Fitting a minibinder to a Streptomyces anti-sigma factor antagonist

The binder covered a surface of helices and adjoining loops on an anti-sigma factor antagonist from an unclassified Streptomyces. This surface ran from acidic loops, through a polar stretch at the start of a helix, to a patch of valines and leucines.

Target sequence: MSRSTVDGVDVVSPRGEIDHDTGRLFRAALEATDGWGGGRMVVDLSEVTFMDSTGVNVLVTAHHAALAGGGRLRLAVPRGPVLRVLELVGLDGVIAICPTVEEALAD

Starting binder, 81 residues: NHGDEKKKEFLEALDELAENSTDMFETIIKKRYNEKDAEKALKEFEKAIDKYAKEAIKEFEKNGDKKKILRKFDIKMLEAA

Predicted complex (target, then binder):
């Protein structure tokens, strides 16, 4: 799990599997980036190899928190199994999914 | 005793996954339906949770792999939604 700020946008980069064992770490990482980056966040999924309903729930919660604060959350580079989960639940119609981190950072 | 502790940990994880899936349904999936269809879809989703949870417990009692079983259960719930 890594975190940085790029041009006033918080970037959270989880790695490996997001499931019931790792969900608290993922949730805490998204909550820790509150506000100083203008409420704009990118979750870089390029190194995530698996995600289940725990990960979906964390993303939904973070999305609603960002909207409530006047910011936004975008997803970048979901790979095969992760992209499939996002599409199954329809989160691709709720949260912007970008093919690159650079696009996710853009205004 | 030690077997009971492993089963308790499995059941707690299973319950947590079921709760996460229900929360996901309430916050994302239910909003994609009109009110009447959402109620029906939730009922069917709850039936699927019950079915797949029972299957997961049986699989665990046969010395199944906890991680594989929990992952299979969650994917089945996501597909049911």
């Amino acid at each position: 799990m890594s975190r940085s700020t790029v041009d006033g946008v918080d970037v959270v980069s989880p790695r490996g599997e997001i499931d019931h064992d790792t969900g608290r770490l993922f949730r805490a990482a998204l909550e820790a980036t509150d506000g100083w980056g203008g409420g704009r966040m990118v979750v870089d999924l390029s190194e995530v190899t698996f995600m289940d309903s725990t990960g979906v729930n964390v993303l939904v919660t973070a999305h609603h928190a960002a909207l409530a604060g006047g910011g936004r959350l975008r997803l970048a580079v979901p790979r095969g199994p992760v992209l499939r989960v996002l599409e199954l639940v329809g989160l691709d119609g709720v949260i912007a999914i970008c093919p690159t981190v650079e696009e996710a950072l853009a205004d | 005793n030690h077997g009971d502790e492993k089963k308790k940990e499995f059941l707690e994880a299973l319950d947590e996954l079921a709760e996460n899936s229900t929360d996901m349904f309430e916050t994302i999936i239910k909003k994609r339906y009109n009110e009447k269809d959402a109620e029906k879809a939730l009922k069917e989703f709850e039936k699927a949770i019950d079915k797949y949870a029972k299957e997961a417990i049986k699989e665990f009692e046969k010395n199944g792999d906890k991680k594989k079983i929990l992952r299979k259960f969650d994917i089945k719930m996501l597909e049911a939604a």

The structures were predicted, and every change in binding was computed from them rather than measured. The binder met the target with its first and third helices. Each variant was made from the current lead, initially the starting design, and compared with it.

M24I, in helix 1, made the design a better predicted binder. Methionine had rested against target V56 and V89, and isoleucine kept both while also reaching target S53. Elsewhere, binder L78 gained target V89, although binder L17 and L70 left target H20. A branched, less flexible side chain may have fitted the edge of the hydrophobic patch more snugly. This variant became the current lead.

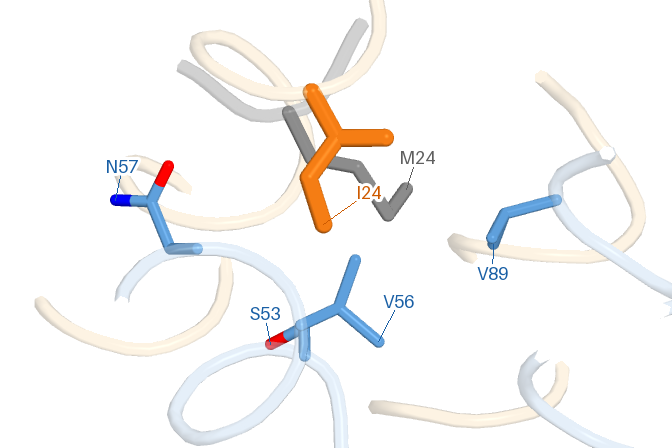
M24I is shown with target S53, V56, N57 and V89, with the old side chain gray, the new one orange and the target residues blue. The close-ups each come from a single predicted structure, whose polar contacts are dashed; only those that persist from model to model count as bonds in the text.

Introducing R71T and L78M into helix 3 sharply lowered predicted binding. Binder R71 had formed salt bridges with target E17 and D19 and lain against F50, while binder L78 had met target L88 and V89. The variant could not be placed reliably, so its contacts were unknown. Threonine lacks the charge and reach of arginine, a plausible cause, but this pair alone could not assign blame.

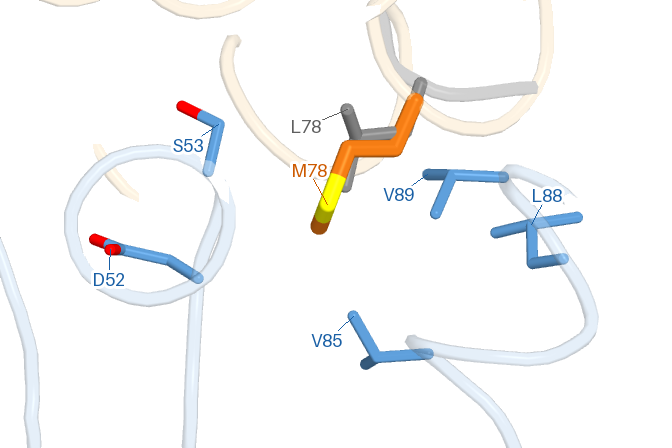
L78M is shown with target D52, S53, V85, L88 and V89.

N20S with D23N was computed to be highly favorable for binding. Both sat in helix 1, facing the polar stretch. The smaller serine at position 20 gave up a hydrogen bond to target T54, stayed against S53 and gained N57. Asparagine at position 23 kept the hydrogen bond to target N57 and now packed against it too. Less bulk and charge may have let the helices settle together. Both substitutions were carried forward.

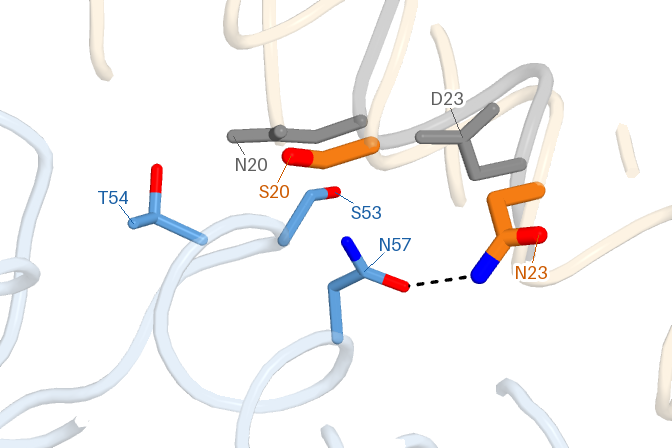
N20S and D23N are shown with target S53, T54 and N57.

Relative to the current lead, S21D with L78Y gave a much poorer predicted binder. Binder S21 had hydrogen-bonded to target S53, whereas aspartate found no stable partner. Binder L78 had lain against target L88 and V89, whereas tyrosine only grazed V89, and the whole binder sat differently. Either the new charge or the bulky ring could have displaced it.

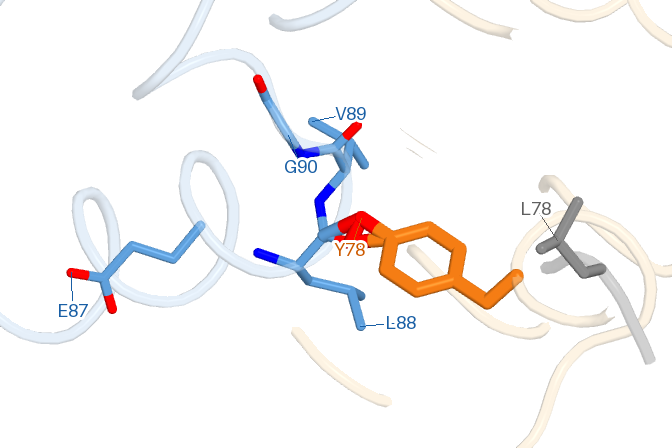
L78Y is shown with target E87, L88, V89 and G90, with the old binder laid onto the new pose.

Introducing A13Q and N23T into helix 1 greatly reduced modelled binding. Position 13 touched target H20 before and after. Threonine at position 23 stayed against target N57 but lost the hydrogen bond, perhaps because its hydroxyl could not reach as far as the amide. Binder S20 acquired hydrogen bonds to target S53 and T54, so new hydrogen bonds were no guarantee of improvement.

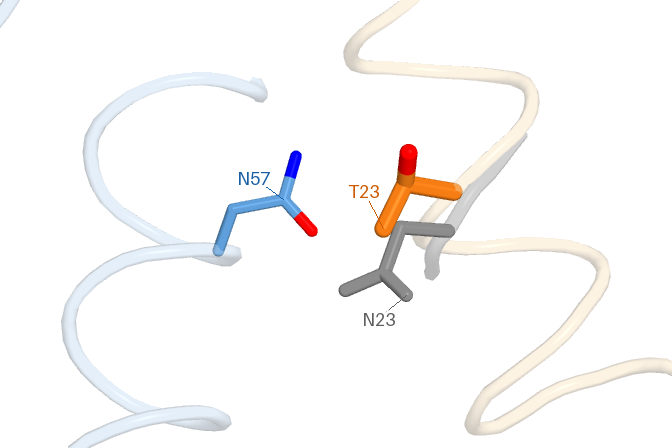
N23T is shown with target N57.

K67E with R71F was predicted to be strongly unfavorable. In the lead, both helix 3 residues had paired with target E17, and binder R71 also with target D19. No dependable arrangement of the complex emerged for the variant. Removing positive charges and adding a negative one probably turned attraction to the acidic loop into repulsion.

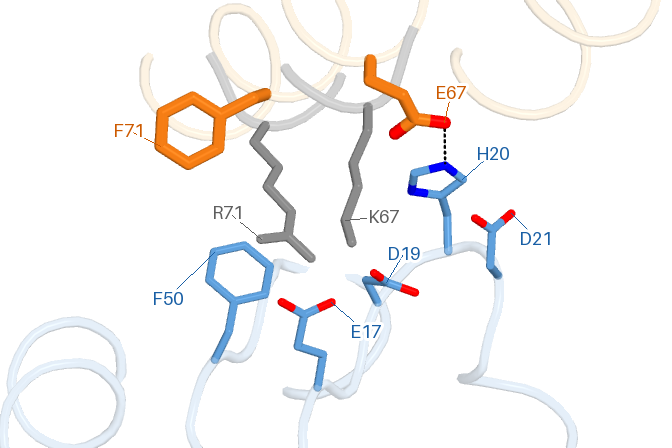
K67E and R71F are shown with target E17, D19, H20, D21 and F50.

L78M alone made an essentially equivalent predicted binder. Methionine, also hydrophobic, retained leucine's contacts with target L88 and V89 and added V85. The lead kept leucine. Although the background had changed, this result suggested that R71T had caused the loss when the two substitutions came together.

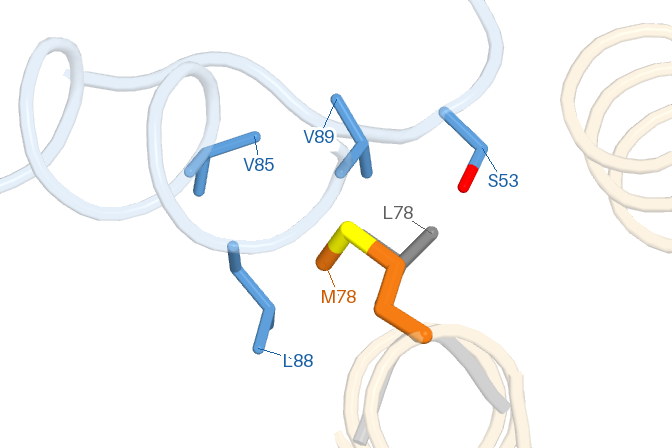
L78M is shown with target S53, V85, L88 and V89.

Introducing I28V into helix 1 left predicted binding about the same. Isoleucine had spanned target V60, L91 and V94, and the shorter valine kept only L91. Binder T27 and K31 picked up target V60 and V94 respectively, which may have made up the difference. The substitution was not retained.

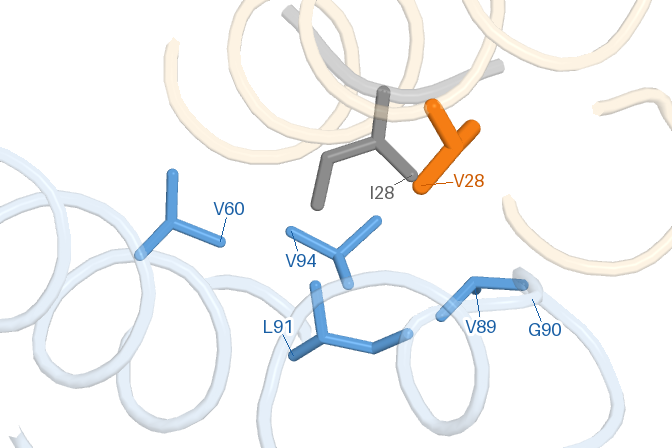
I28V is shown with target V60, V89, G90, L91 and V94.

I24V with K67L was unfavorable for computed binding. Valine at position 24 held on to target V56, N57 and V89 but no longer reached S53. Leucine at position 67 exchanged a salt bridge with target E17 for a glancing contact with H20. Reduced packing, lost charge pairing or both could have accounted for the decline.

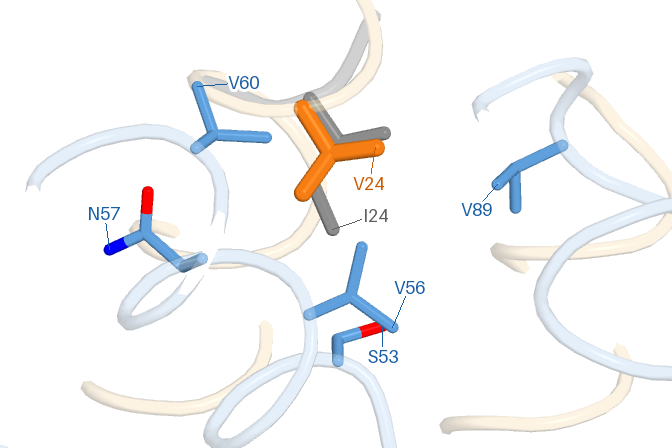
I24V is shown with target S53, V56, N57, V60 and V89.

S20L with R71F made the design a far poorer predicted binder. Binder S20 had nestled against target S53 and N57, and binder R71 had engaged the acidic loop. The variant's placement was too uncertain to read contacts from. Leucine may have crowded a close polar junction, while phenylalanine had no charge to offer the loop.

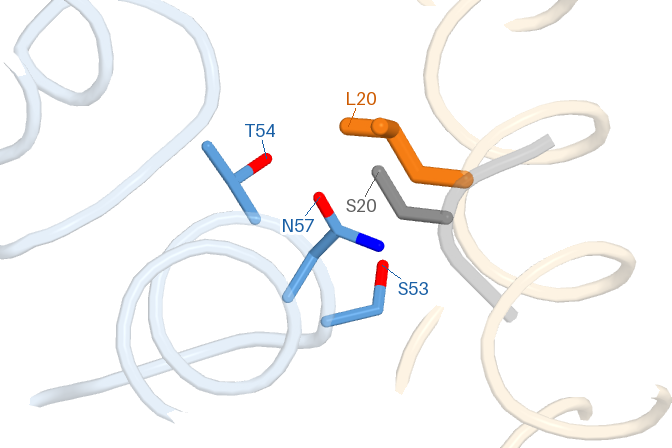
S20L is shown with target S53, T54 and N57.

Introducing S21A and E39K raised predicted binding. Alanine gave up serine's hydrogen bond to target S53 and merely brushed that residue. Position 39, in helix 2, had no lasting contact with the target in either form. The contacts did not explain the gain, although the hydrogen bond was evidently dispensable. Both substitutions entered the current lead.

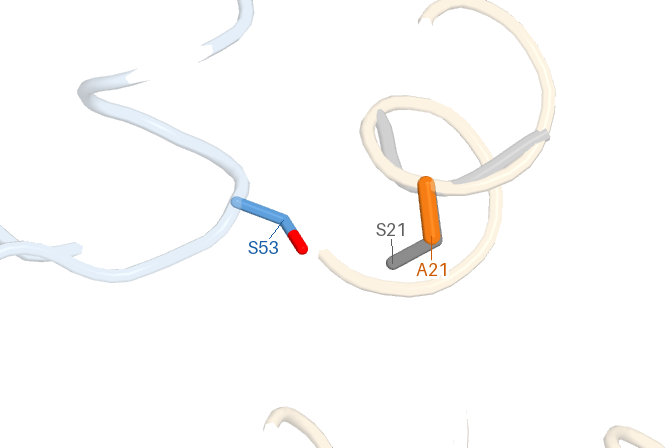
S21A is shown with target S53.

R71Y was strongly unfavorable for modelled binding. Tyrosine preserved the packing against target F50 but lost the salt bridges to E17 and D19. Because this substitution came alone, it gave good grounds to infer that arginine's charge pairing mattered, and that covering target F50 with a ring could not replace it.

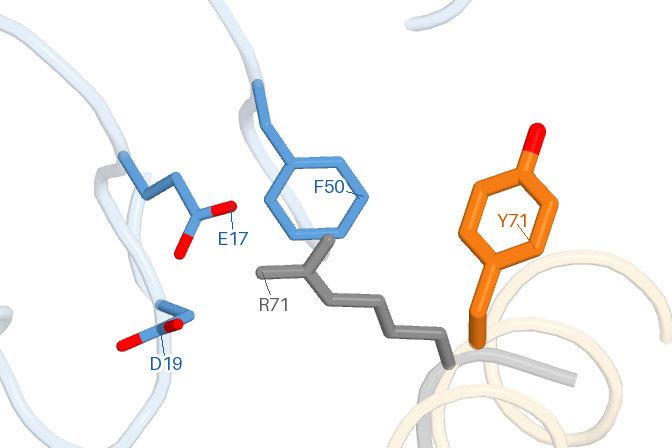
R71Y is shown with target E17, D19 and F50.

Together, L17S, R32S, K67R and L78R produced a much weaker predicted binder. In helix 1, serine at position 17 lost leucine's contact with target D52, and serine at 32 lost arginine's hydrogen bonds to the backbone of target L88 and V89. Binder R67 preserved the salt bridge to target E17. Arginine at 78 replaced packing on target L88 and V89 with faint contacts. A charge beside the hydrophobic patch was a plausible liability, though its share of the loss was unknown.

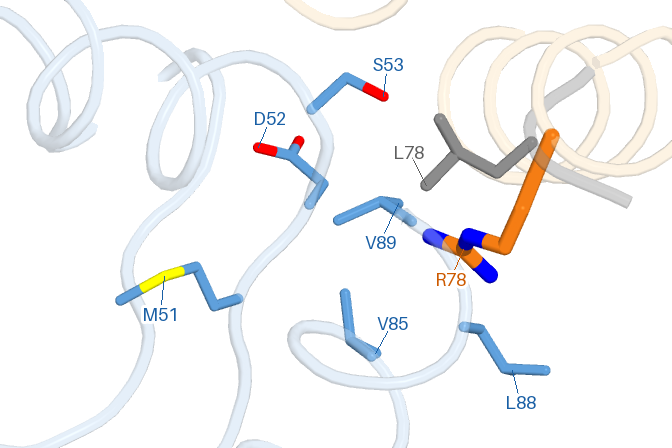
L78R is shown with target M51, D52, S53, V85, L88 and V89.

Introducing R32M and R71P lowered computed binding severely. Neither new residue engaged the target, so the hydrogen bonds to the backbone of target L88 and V89 disappeared along with position 71's hold on E17, D19 and F50. Binder K67 lost its salt bridge too. Proline lacks the backbone hydrogen that a helix relies on and may also have distorted helix 3.

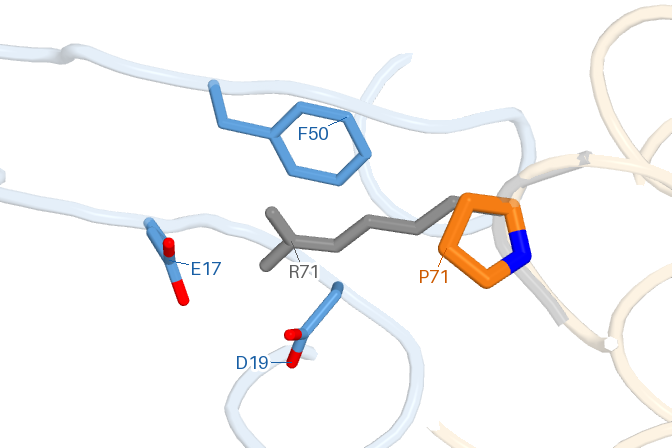
R71P is shown with target E17, D19 and F50.

I28V with F45Y was predicted to be roughly neutral. Position 28 shifted from target V60, L91 and V94 to V89 and G90, and binder T27 and K31 again covered target V60 and V94. Position 45, in helix 2, stayed out of the interface. The current lead was unchanged.

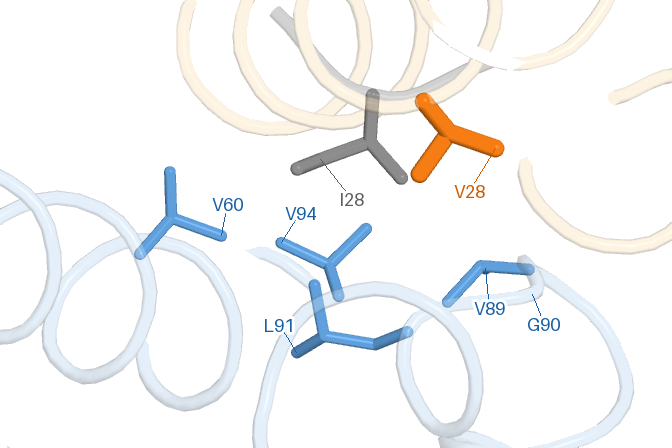
I28V is shown with target V60, V89, G90, L91 and V94.

Compared with the current lead, A21G with D74H gave a far worse predicted binder. Binder A21 had only skimmed target S53, but binder D74, in helix 3, had hydrogen-bonded to both its backbone and side chain, despite lying near the like charge of target D52. The variant had no trustworthy binding geometry. Histidine may have spoiled that fit, and flexible glycine may have loosened helix 1.

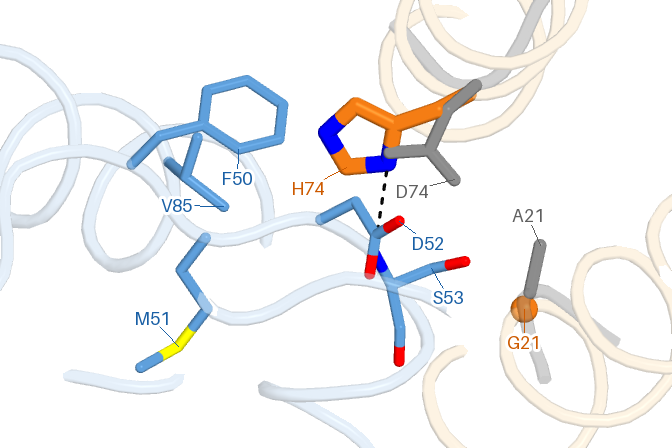
A21G and D74H are shown with target F50, M51, D52, S53 and V85.

Introducing L17N, K67R, E79K and A81I increased predicted binding. Where leucine at position 17 had simply leaned on target D52, asparagine hydrogen-bonded to it, made a backbone hydrogen bond with S53 and touched T54. Isoleucine at the binder's last position reached target V89, which alanine had not. Binder R67 kept the salt bridge to target E17, and position 79 remained in marginal contact with target L88. Elsewhere, binder T27 gained target V60 and a hydrogen bond to H64. Better polar matching and added hydrophobic contact may both have helped, and all four substitutions were carried forward.

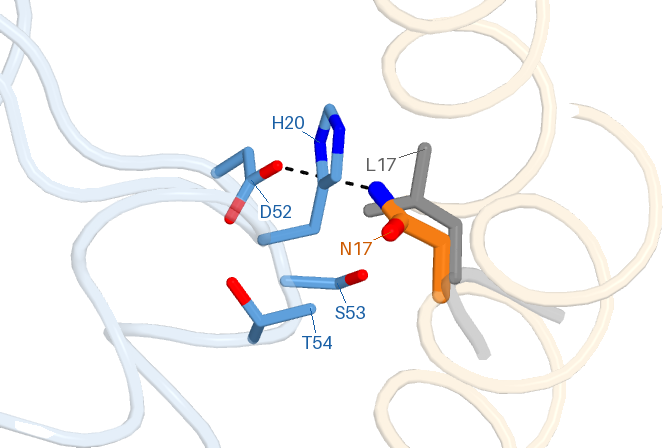
L17N is shown with target H20, D52, S53 and T54.

The combination of E16I, S20T, A21V and R67L was highly unfavorable for predicted binding. Positions 16 and 20 both lost target T54, while valine at 21, like alanine, scarcely met target S53. Leucine at 67 gave up the salt bridge to target E17, and binder N17 lost its hydrogen bond to target D52. Branched side chains may have disturbed the polar junction, compounding the loss of charge.

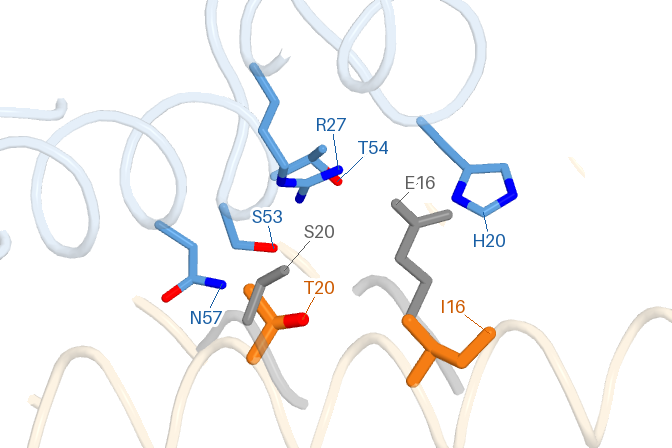
E16I and S20T are shown with target H20, R27, S53, T54 and N57.

The best design overall carried L17N, N20S, S21A, D23N, M24I, E39K, K67R, E79K and A81I. It was predicted to bind far better than the starting design, with a confidently modelled interface.

Its sequence: NHGDEKKKEFLEALDENAESATNIFETIIKKRYNEKDAKKALKEFEKAIDKYAKEAIKEFEKNGDKRKILRKFDIKMLKAI

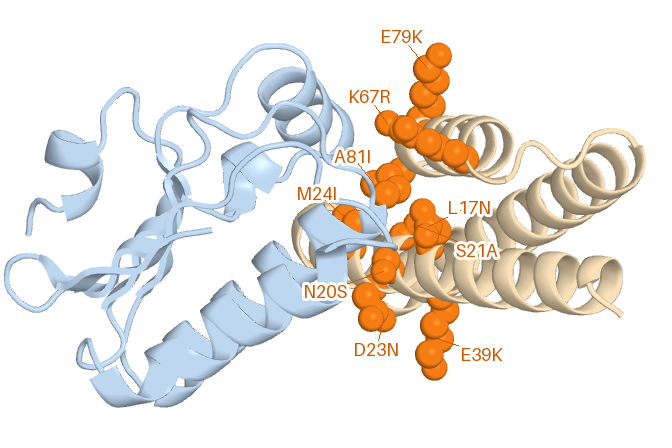
The final complex is shown with the target pale blue, the binder pale orange and the side chains that differ from the start as orange spheres.

At the target's acidic loop, the predictions favored long, positively charged side chains: arginine at binder position 71, facing target E17, D19 and F50, and lysine or arginine at 67. Every variant that removed either charge fared worse, although only position 71 was changed on its own.

Around target D52, S53, T54 and N57, they favored compact, mostly polar binder residues: N17, S20, A21, N23 and D74. These preferences came from combined substitutions and were therefore less certain individually. Against the hydrophobic patch, they favored nonpolar side chains of moderate size: isoleucine at binder position 24, isoleucine or valine at 28, leucine or methionine at 78, and possibly isoleucine at 81. The changes to avoid were loss of positive charge opposite the acidic loop and, more tentatively, added bulk at 20 or 21, replacement of binder R32 or D74, and a charged or aromatic residue at 78.